User: What surface does this 69-residue minibinder cover on its target, a P27-family phage terminase small subunit?

Target: MPKPQVTGPKPPKGLSPGAKSWWKKIVSGWELDEAGFLVLETALECFDRMRQAQKIVAKDGITATDRFGQVKVHPAVLVERDAKAGLLRALRAMNLQIEPLNDAIGRPPGS

Starting binder: MSEEEKERLKKKLIKVFREETPYESKFLIELIEAGKDDIEDIYIMALMTFQEDKEIIKLLKKAYREAKQ

Predicted complex (target, then binder):
């Protein structure tokens, strides 16, 4: 069953602006089935969690003091690790071609 | 990518992360050195991680093209 070329499903509302831009580029440039759209949503949710955790760690550092005064790994470091693992699994499952992805990410505006 | 191209990409990405990127790139260096993930997947994740940083994206893409040489 052929689909119109230009657009797929709208990006999920909870994604960051950067993740929504990535969603639009992927769905317009790759043919995904229903399973592929679910994987893409998971990938971009992991990406957003990773970015949020990275910002926290950049601000707070990689350690935190617990309620007993002992230095422990910052909880955001653990969130980031789990998000990276999820993102890598999703990337493997989608098996995107690198060359078109290189063109989609980081394209200068107005080029 | 061939195994030779992948090894070149690993070296080039480590250099980019070490010399040009902020704190968060240390995780990417650790992932490469652990050797548990395909370097191509790490490359894609780096593109996604730094997509708003045009200078870093240019360096990442340059490293990829040079590794494929």
């Amino acid at each position: 069953m052929p689909k119109p070329q230009v657009t797929g499903p709208k990006p999920p509302k909870g994604l960051s602006p950067g993740a929504k831009s990535w969603w639009k580029k992927i769905v317009s440039g790759w043919e995904l089935d229903e399973a592929g759209f679910l994987v893409l949503e998971t990938a971009l949710e992991c990406f957003d969690r990773m970015r949020q955790a990275q910002k926290i760690v950049a601000k707070d550092g990689i350690t935190a003091t617990d309620r007993f005064g002992q230095v422990k790994v910052h909880p955001a470091v653990l969130v980031e690790r789990d998000a990276k693992a999820g993102l890598l699994r999703a990337l493997r499952a989608m098996n995107l071609q690198i060359e078109p992805l290189n063109d989609a990410i980081g394209r200068p505006p107005g080029s | 990518m061939s195994e030779e191209e992948k090894e070149r990409l690993k070296k080039k990405l480590i250099k980019v992360f070490r010399e040009e990127t902020p704190y968060e790139s240390k995780f990417l260096i650790e992932l490469i050195e652990a050797g548990k993930d395909d370097i191509e997947d790490i490359y894609i994740m780096a593109l996604m991680t730094f997509q708003e940083d045009k200078e870093i994206i240019k360096l990442l893409k340059k490293a990829y093209r040079e590794a494929k040489q």

Reply: It covers a mostly helical surface, laying its third helix across hydrophobic target residues W22, F47, L87, L88, L91, I98 and L101. All structures and binding changes here are computed predictions, unconfirmed by measurement.

User: The first round is D37N/K54V. Binder loop residue D37 grazes target L88, while K54, in helix 4, has no lasting contact. Gain, loss or no change?

Reply: A large predicted loss. The variant cannot be placed reliably, which such sparse contacts do not explain. The starting design remains the current lead.

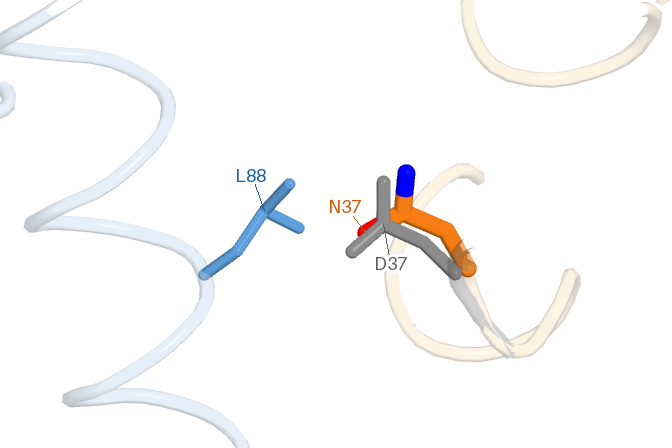
D37N overlaid on the earlier pose near target L88, with the old side chain gray, the new one orange and target residues blue. The close-ups each come from a single predicted structure, whose polar contacts are dashed; the description keeps to bonds found in a majority of the models.

User: Binder E24, in helix 2, touches target Q54, and I44, in helix 3, meets target L91, I98 and L101. Might E24S/I44Q bind more poorly?

Reply: Yes, much poorer binding is expected, with no dependable pose. Polar glutamine probably suits that greasy patch badly, though the two mutations are not separated.

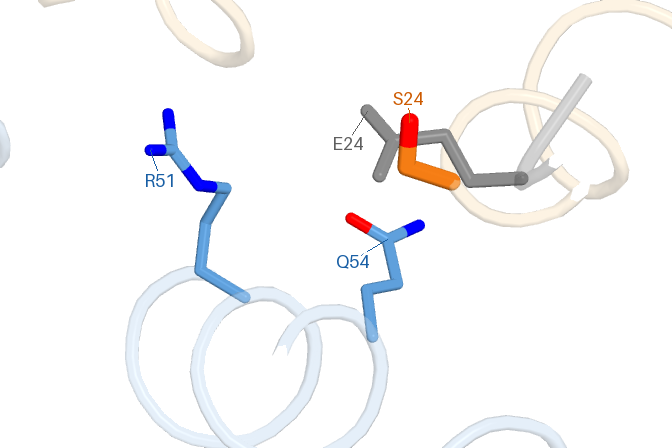
E24S with target R51 and Q54.

User: Binder M48, in helix 3, rests against target W22, F47 and L87. Is M48A likely to strengthen binding?

Reply: No, it is predicted to weaken it greatly. No convincing complex emerges, presumably because alanine is too short to reach those side chains.

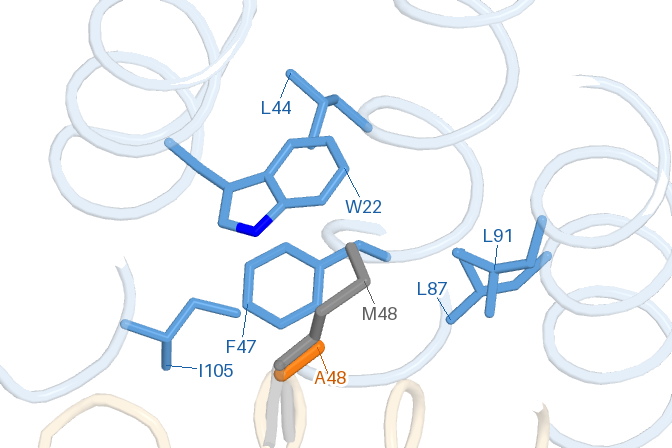
M48A overlaid on the earlier pose near target W22, F47 and L87.

User: Next door, binder T49 makes a backbone hydrogen bond to target R51. Gain, loss or no change from T49M?

Reply: Essentially no predicted change, so threonine stays. Methionine keeps the bond and touches target M50, while binder I44 reaches target L96, without evident benefit.

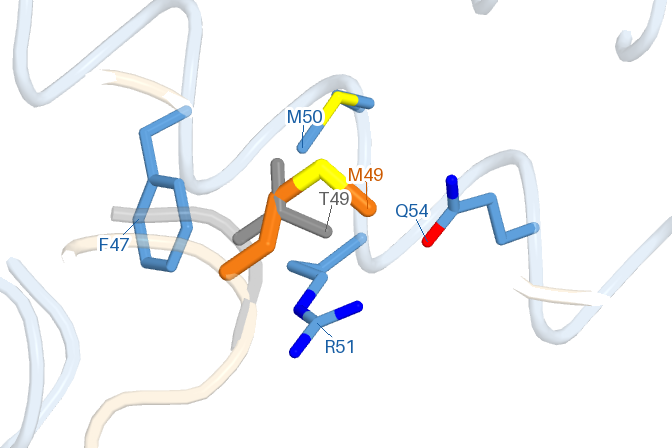
T49M with target M50 and R51.

User: Might M48N, replacing the methionine against target W22, F47 and L87, bind more poorly?

Reply: Yes, far poorer binding is expected, and the placement is uncertain. Asparagine is shorter and polar, so it probably cannot supply the hydrophobic packing either.

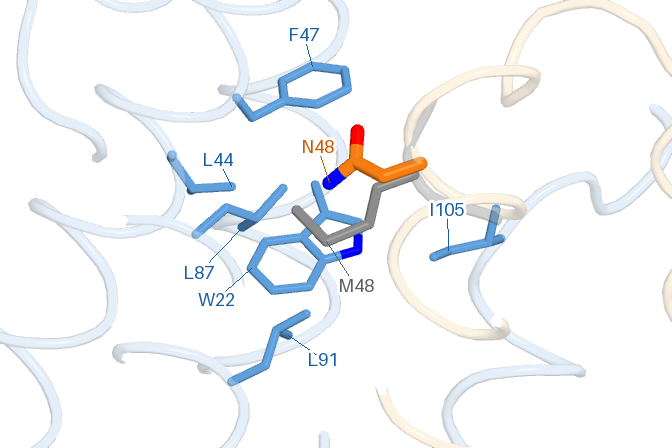
M48N overlaid on the earlier pose near target W22, F47 and L87.

User: Is I44K, at the isoleucine facing target L91, I98 and L101, likely to strengthen binding?

Reply: No, predicted binding falls sharply, with no reliable pose. Burying a charge among these nonpolar residues is probably costly.

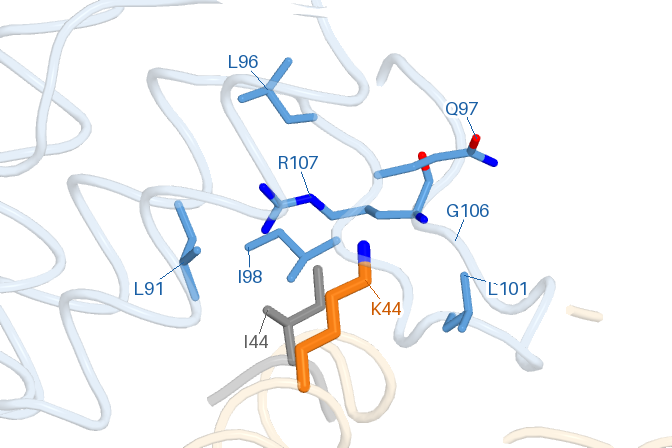
I44K with target L91, I98 and L101.

User: Binder M45, also in helix 3, lies against target K84, L87 and L88. Gain, loss or no change from M45K?

Reply: A large computed loss, leaving no trustworthy complex. Lysine may be both a poor partner for the leucines and repelled by target K84.

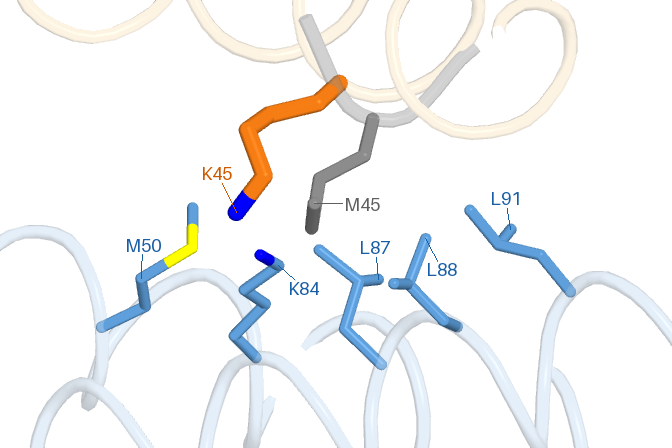
M45K with target K84, L87 and L88.

User: On the same helix, binder L47 touches target I105. Might L47Y bind more poorly?

Reply: No, it is predicted to bind better and becomes the current lead. Tyrosine meets target W22 and L101, perhaps helped by its broad ring. Binder D41 also gains a salt bridge to target R92, and binder Y43 reaches target L101, although binder E40 approaches the like-charged target E99.

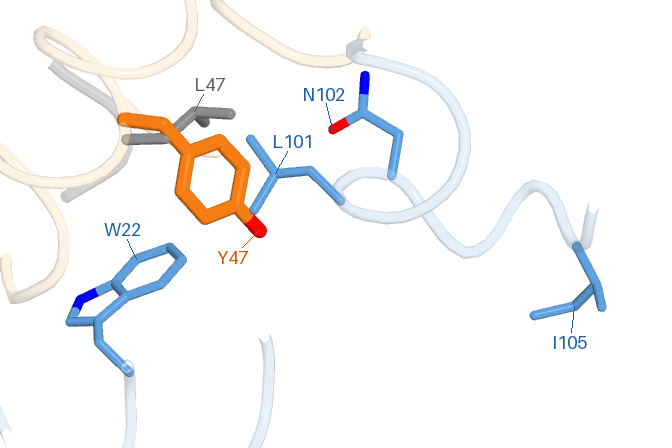
L47Y with target W22, L101 and I105.

User: In this lead, F27 in helix 2 contacts target R81 and K84. Is F27W likely to strengthen binding?

Reply: Yes, a gain is predicted, making F27W/L47Y the current lead. The binder shifts, and tryptophan spans target M50, Q54 and K84, suggesting that the larger ring fits this surface better. Binder E24 and E40 also move away from target E80 and E99, possibly easing repulsion.

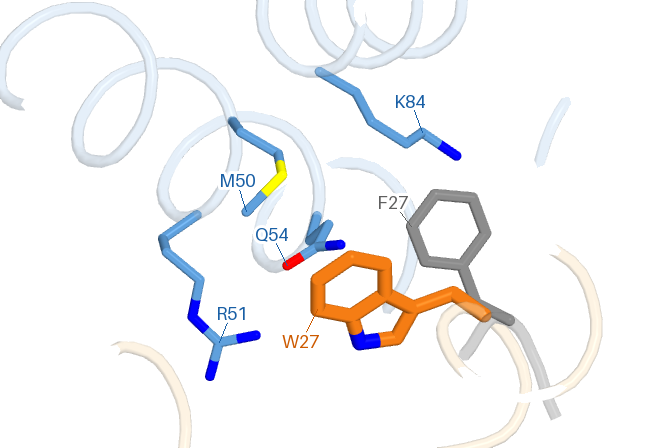
F27W near target M50, Q54 and K84, with the old binder overlaid on the new pose.

User: Binder M45 now touches target M50, K84, L87, L88 and L91. Binder Y47 contacts target W22 and L101, hydrogen-bonding to the latter's backbone. Gain, loss or no change from M45E/Y47I?

Reply: A large predicted loss, with no credible placement. A buried charge at 45 would echo M45K, but losing the tyrosine may also matter.

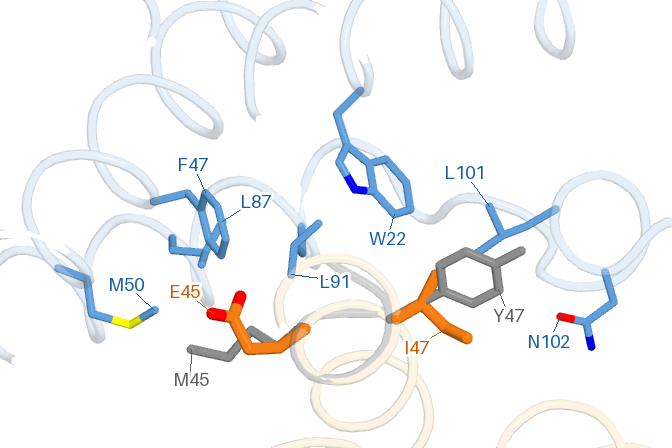
M45E/Y47I overlaid on the earlier pose near target W22, M50, L87 and L101.

User: Y47L/I56L replaces that same tyrosine and a helix 4 isoleucine with no persistent target contact. Might it bind more poorly?

Reply: No, much better binding is expected, and the current lead becomes F27W/I56L. Binder L47 touches target W22, and binder I44 gains target W22 and L101, while binder Y64 and K68 lose polar links to target E99. L56 makes no steady contact but might adjust the binder's internal packing. Neither mutation is tested alone on this background, so neither can take the credit.

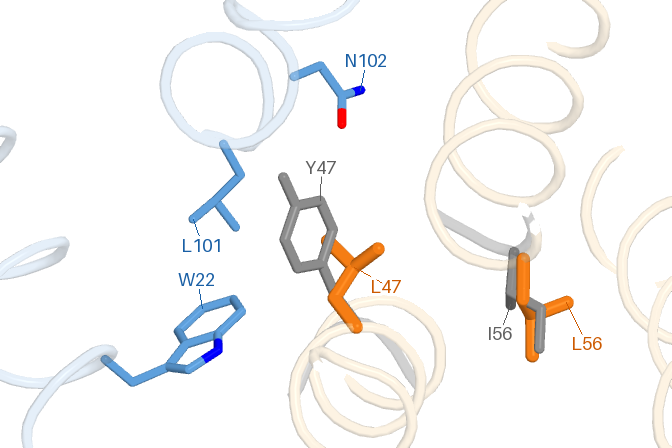
Y47L/I56L with target W22, L101 and N102.

User: Binder M48 now sits against target W22 and F47. Is M48Y likely to strengthen binding?

Reply: No, modelled binding is far weaker and the pose unresolved. A rigid, bulky ring may not fit where flexible methionine does.

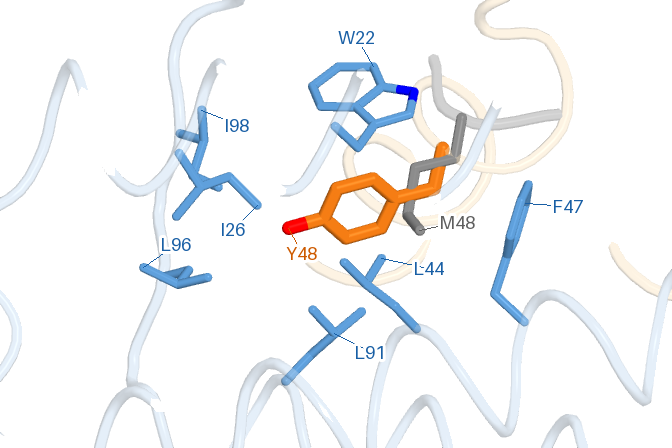
M48Y with target W22, L44 and F47.

User: Binder loop residue D38 forms a salt bridge with target R92. K61, in helix 4, touches target N102 and hydrogen-bonds to the backbone of target L101. Gain, loss or no change from D38E/K61V?

Reply: Little predicted change, so the lead stands. Both polar links disappear, but packing against R92 and N102 persists, and binder L31 reaches target K84. Those links may be dispensable, or their loss offset.

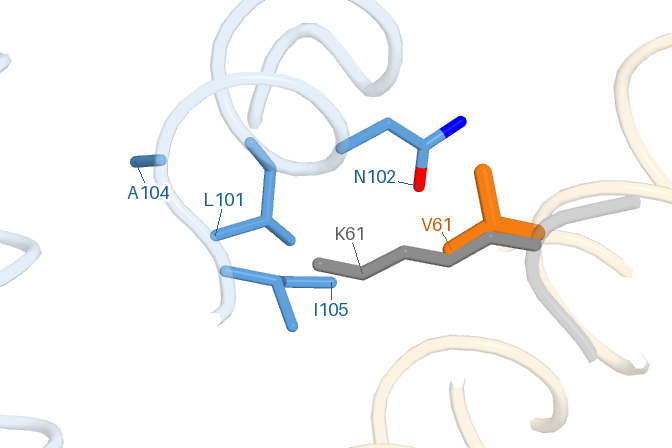
K61V with target L101 and N102.

User: Binder L47 and M48 share target W22, and M48 also meets target F47. Might L47Y/M48S bind more poorly?

Reply: Yes, much poorer binding is expected, without a reliable pose. Small, polar serine is the likelier cause given the other replacements at 48, though this round does not isolate it.

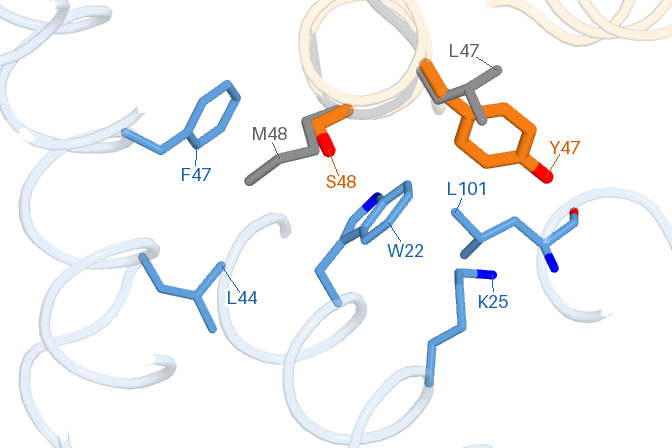
L47Y/M48S overlaid on the earlier pose near target W22, F47 and L101.

User: Binder L31, in helix 2, rests on target L88, while binder D38 pairs with target R92. Is L31V/D38Y likely to strengthen binding?

Reply: No, it is predicted to weaken it greatly. Valine only brushes L88, and tyrosine contacts L88 and R92 without the salt bridge. The binder shifts and its W27 loses target M50 and Q54, so the harm may spread beyond the mutated sites.

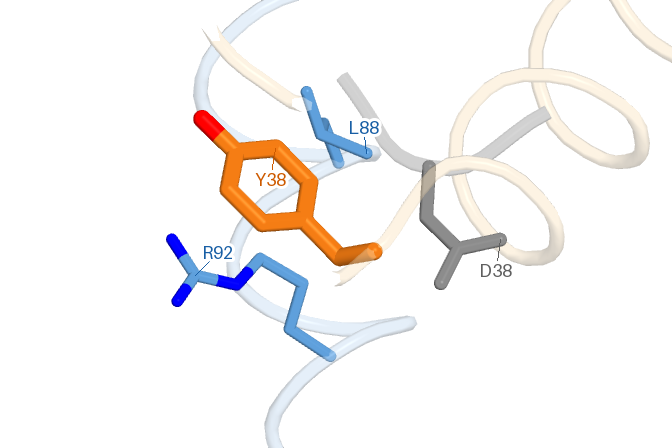
D38Y with target L88 and R92.

User: Binder R65, in helix 4, hydrogen-bonds to the backbone of target N102 and lies near the like-charged target R107. Gain, loss or no change from R65K?

Reply: No appreciable change is predicted, so arginine stays. Lysine has no stable contact, and binder D38 loses its packing against target R92. Reduced repulsion may balance these losses.

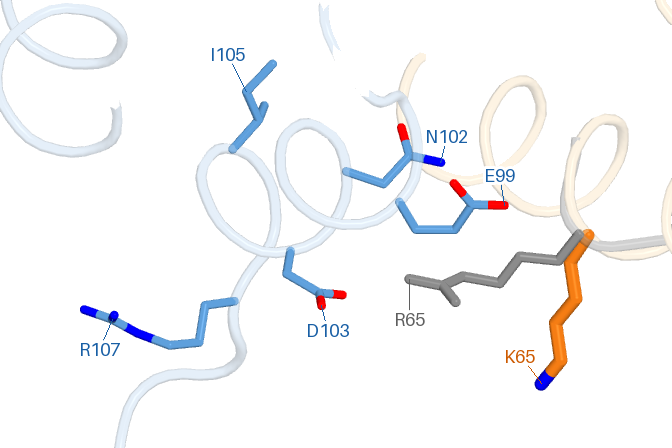
R65K with target N102 and R107.

User: Binder M45 contacts target L87 and L88, and binder loop residue Q51 touches target G18, hydrogen-bonding to its backbone. Might M45W/Q51Y bind more poorly?

Reply: Yes, far poorer binding is expected. Tryptophan meets target K84, L87, L88 and L91, tyrosine meets target F47, and new salt bridges form. However, the pose moves, and binder W27 loses target M50, Q54 and K84. The added bulk may displace a better arrangement.

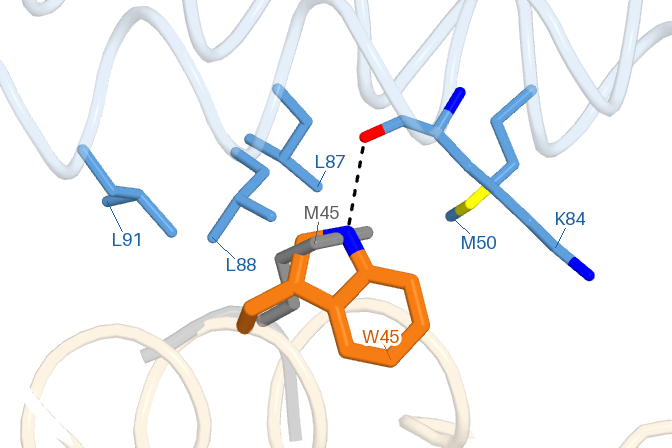
M45W with target K84, L87, L88 and L91.

User: Which design comes out best, and what does this target want from a binder?

Reply: F27W/I56L is best, with far stronger predicted binding than the start.

Final binder: MSEEEKERLKKKLIKVFREETPYESKWLIELIEAGKDDIEDIYIMALMTFQEDKELIKLLKKAYREAKQ

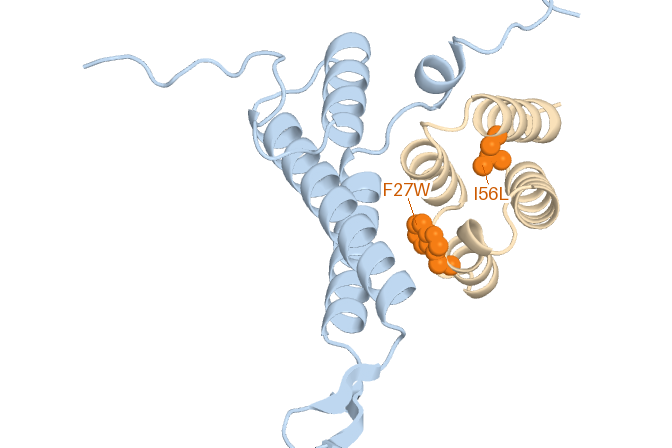
The final complex, with the target pale blue, the binder pale orange and the F27W/I56L side chains as orange spheres.

The predictions favor a hydrophobic face on binder helix 3: branched I44 against target L91, I98 and L101, flexible M45 against target L87 and L88, and M48 against target W22 and F47. They also favor a large aromatic at binder position 27, spanning target M50, Q54 and K84, and leucines at 47 and 56 together.

At the edge, binder D38 and D41 pair with target R92, though some polar links appear negotiable. The predictions argue against lysine at 44 or 45 and against small, polar or bulky aromatic replacements at 48. They also disfavor combinations that pull binder W27 off its patch, even when new contacts form elsewhere.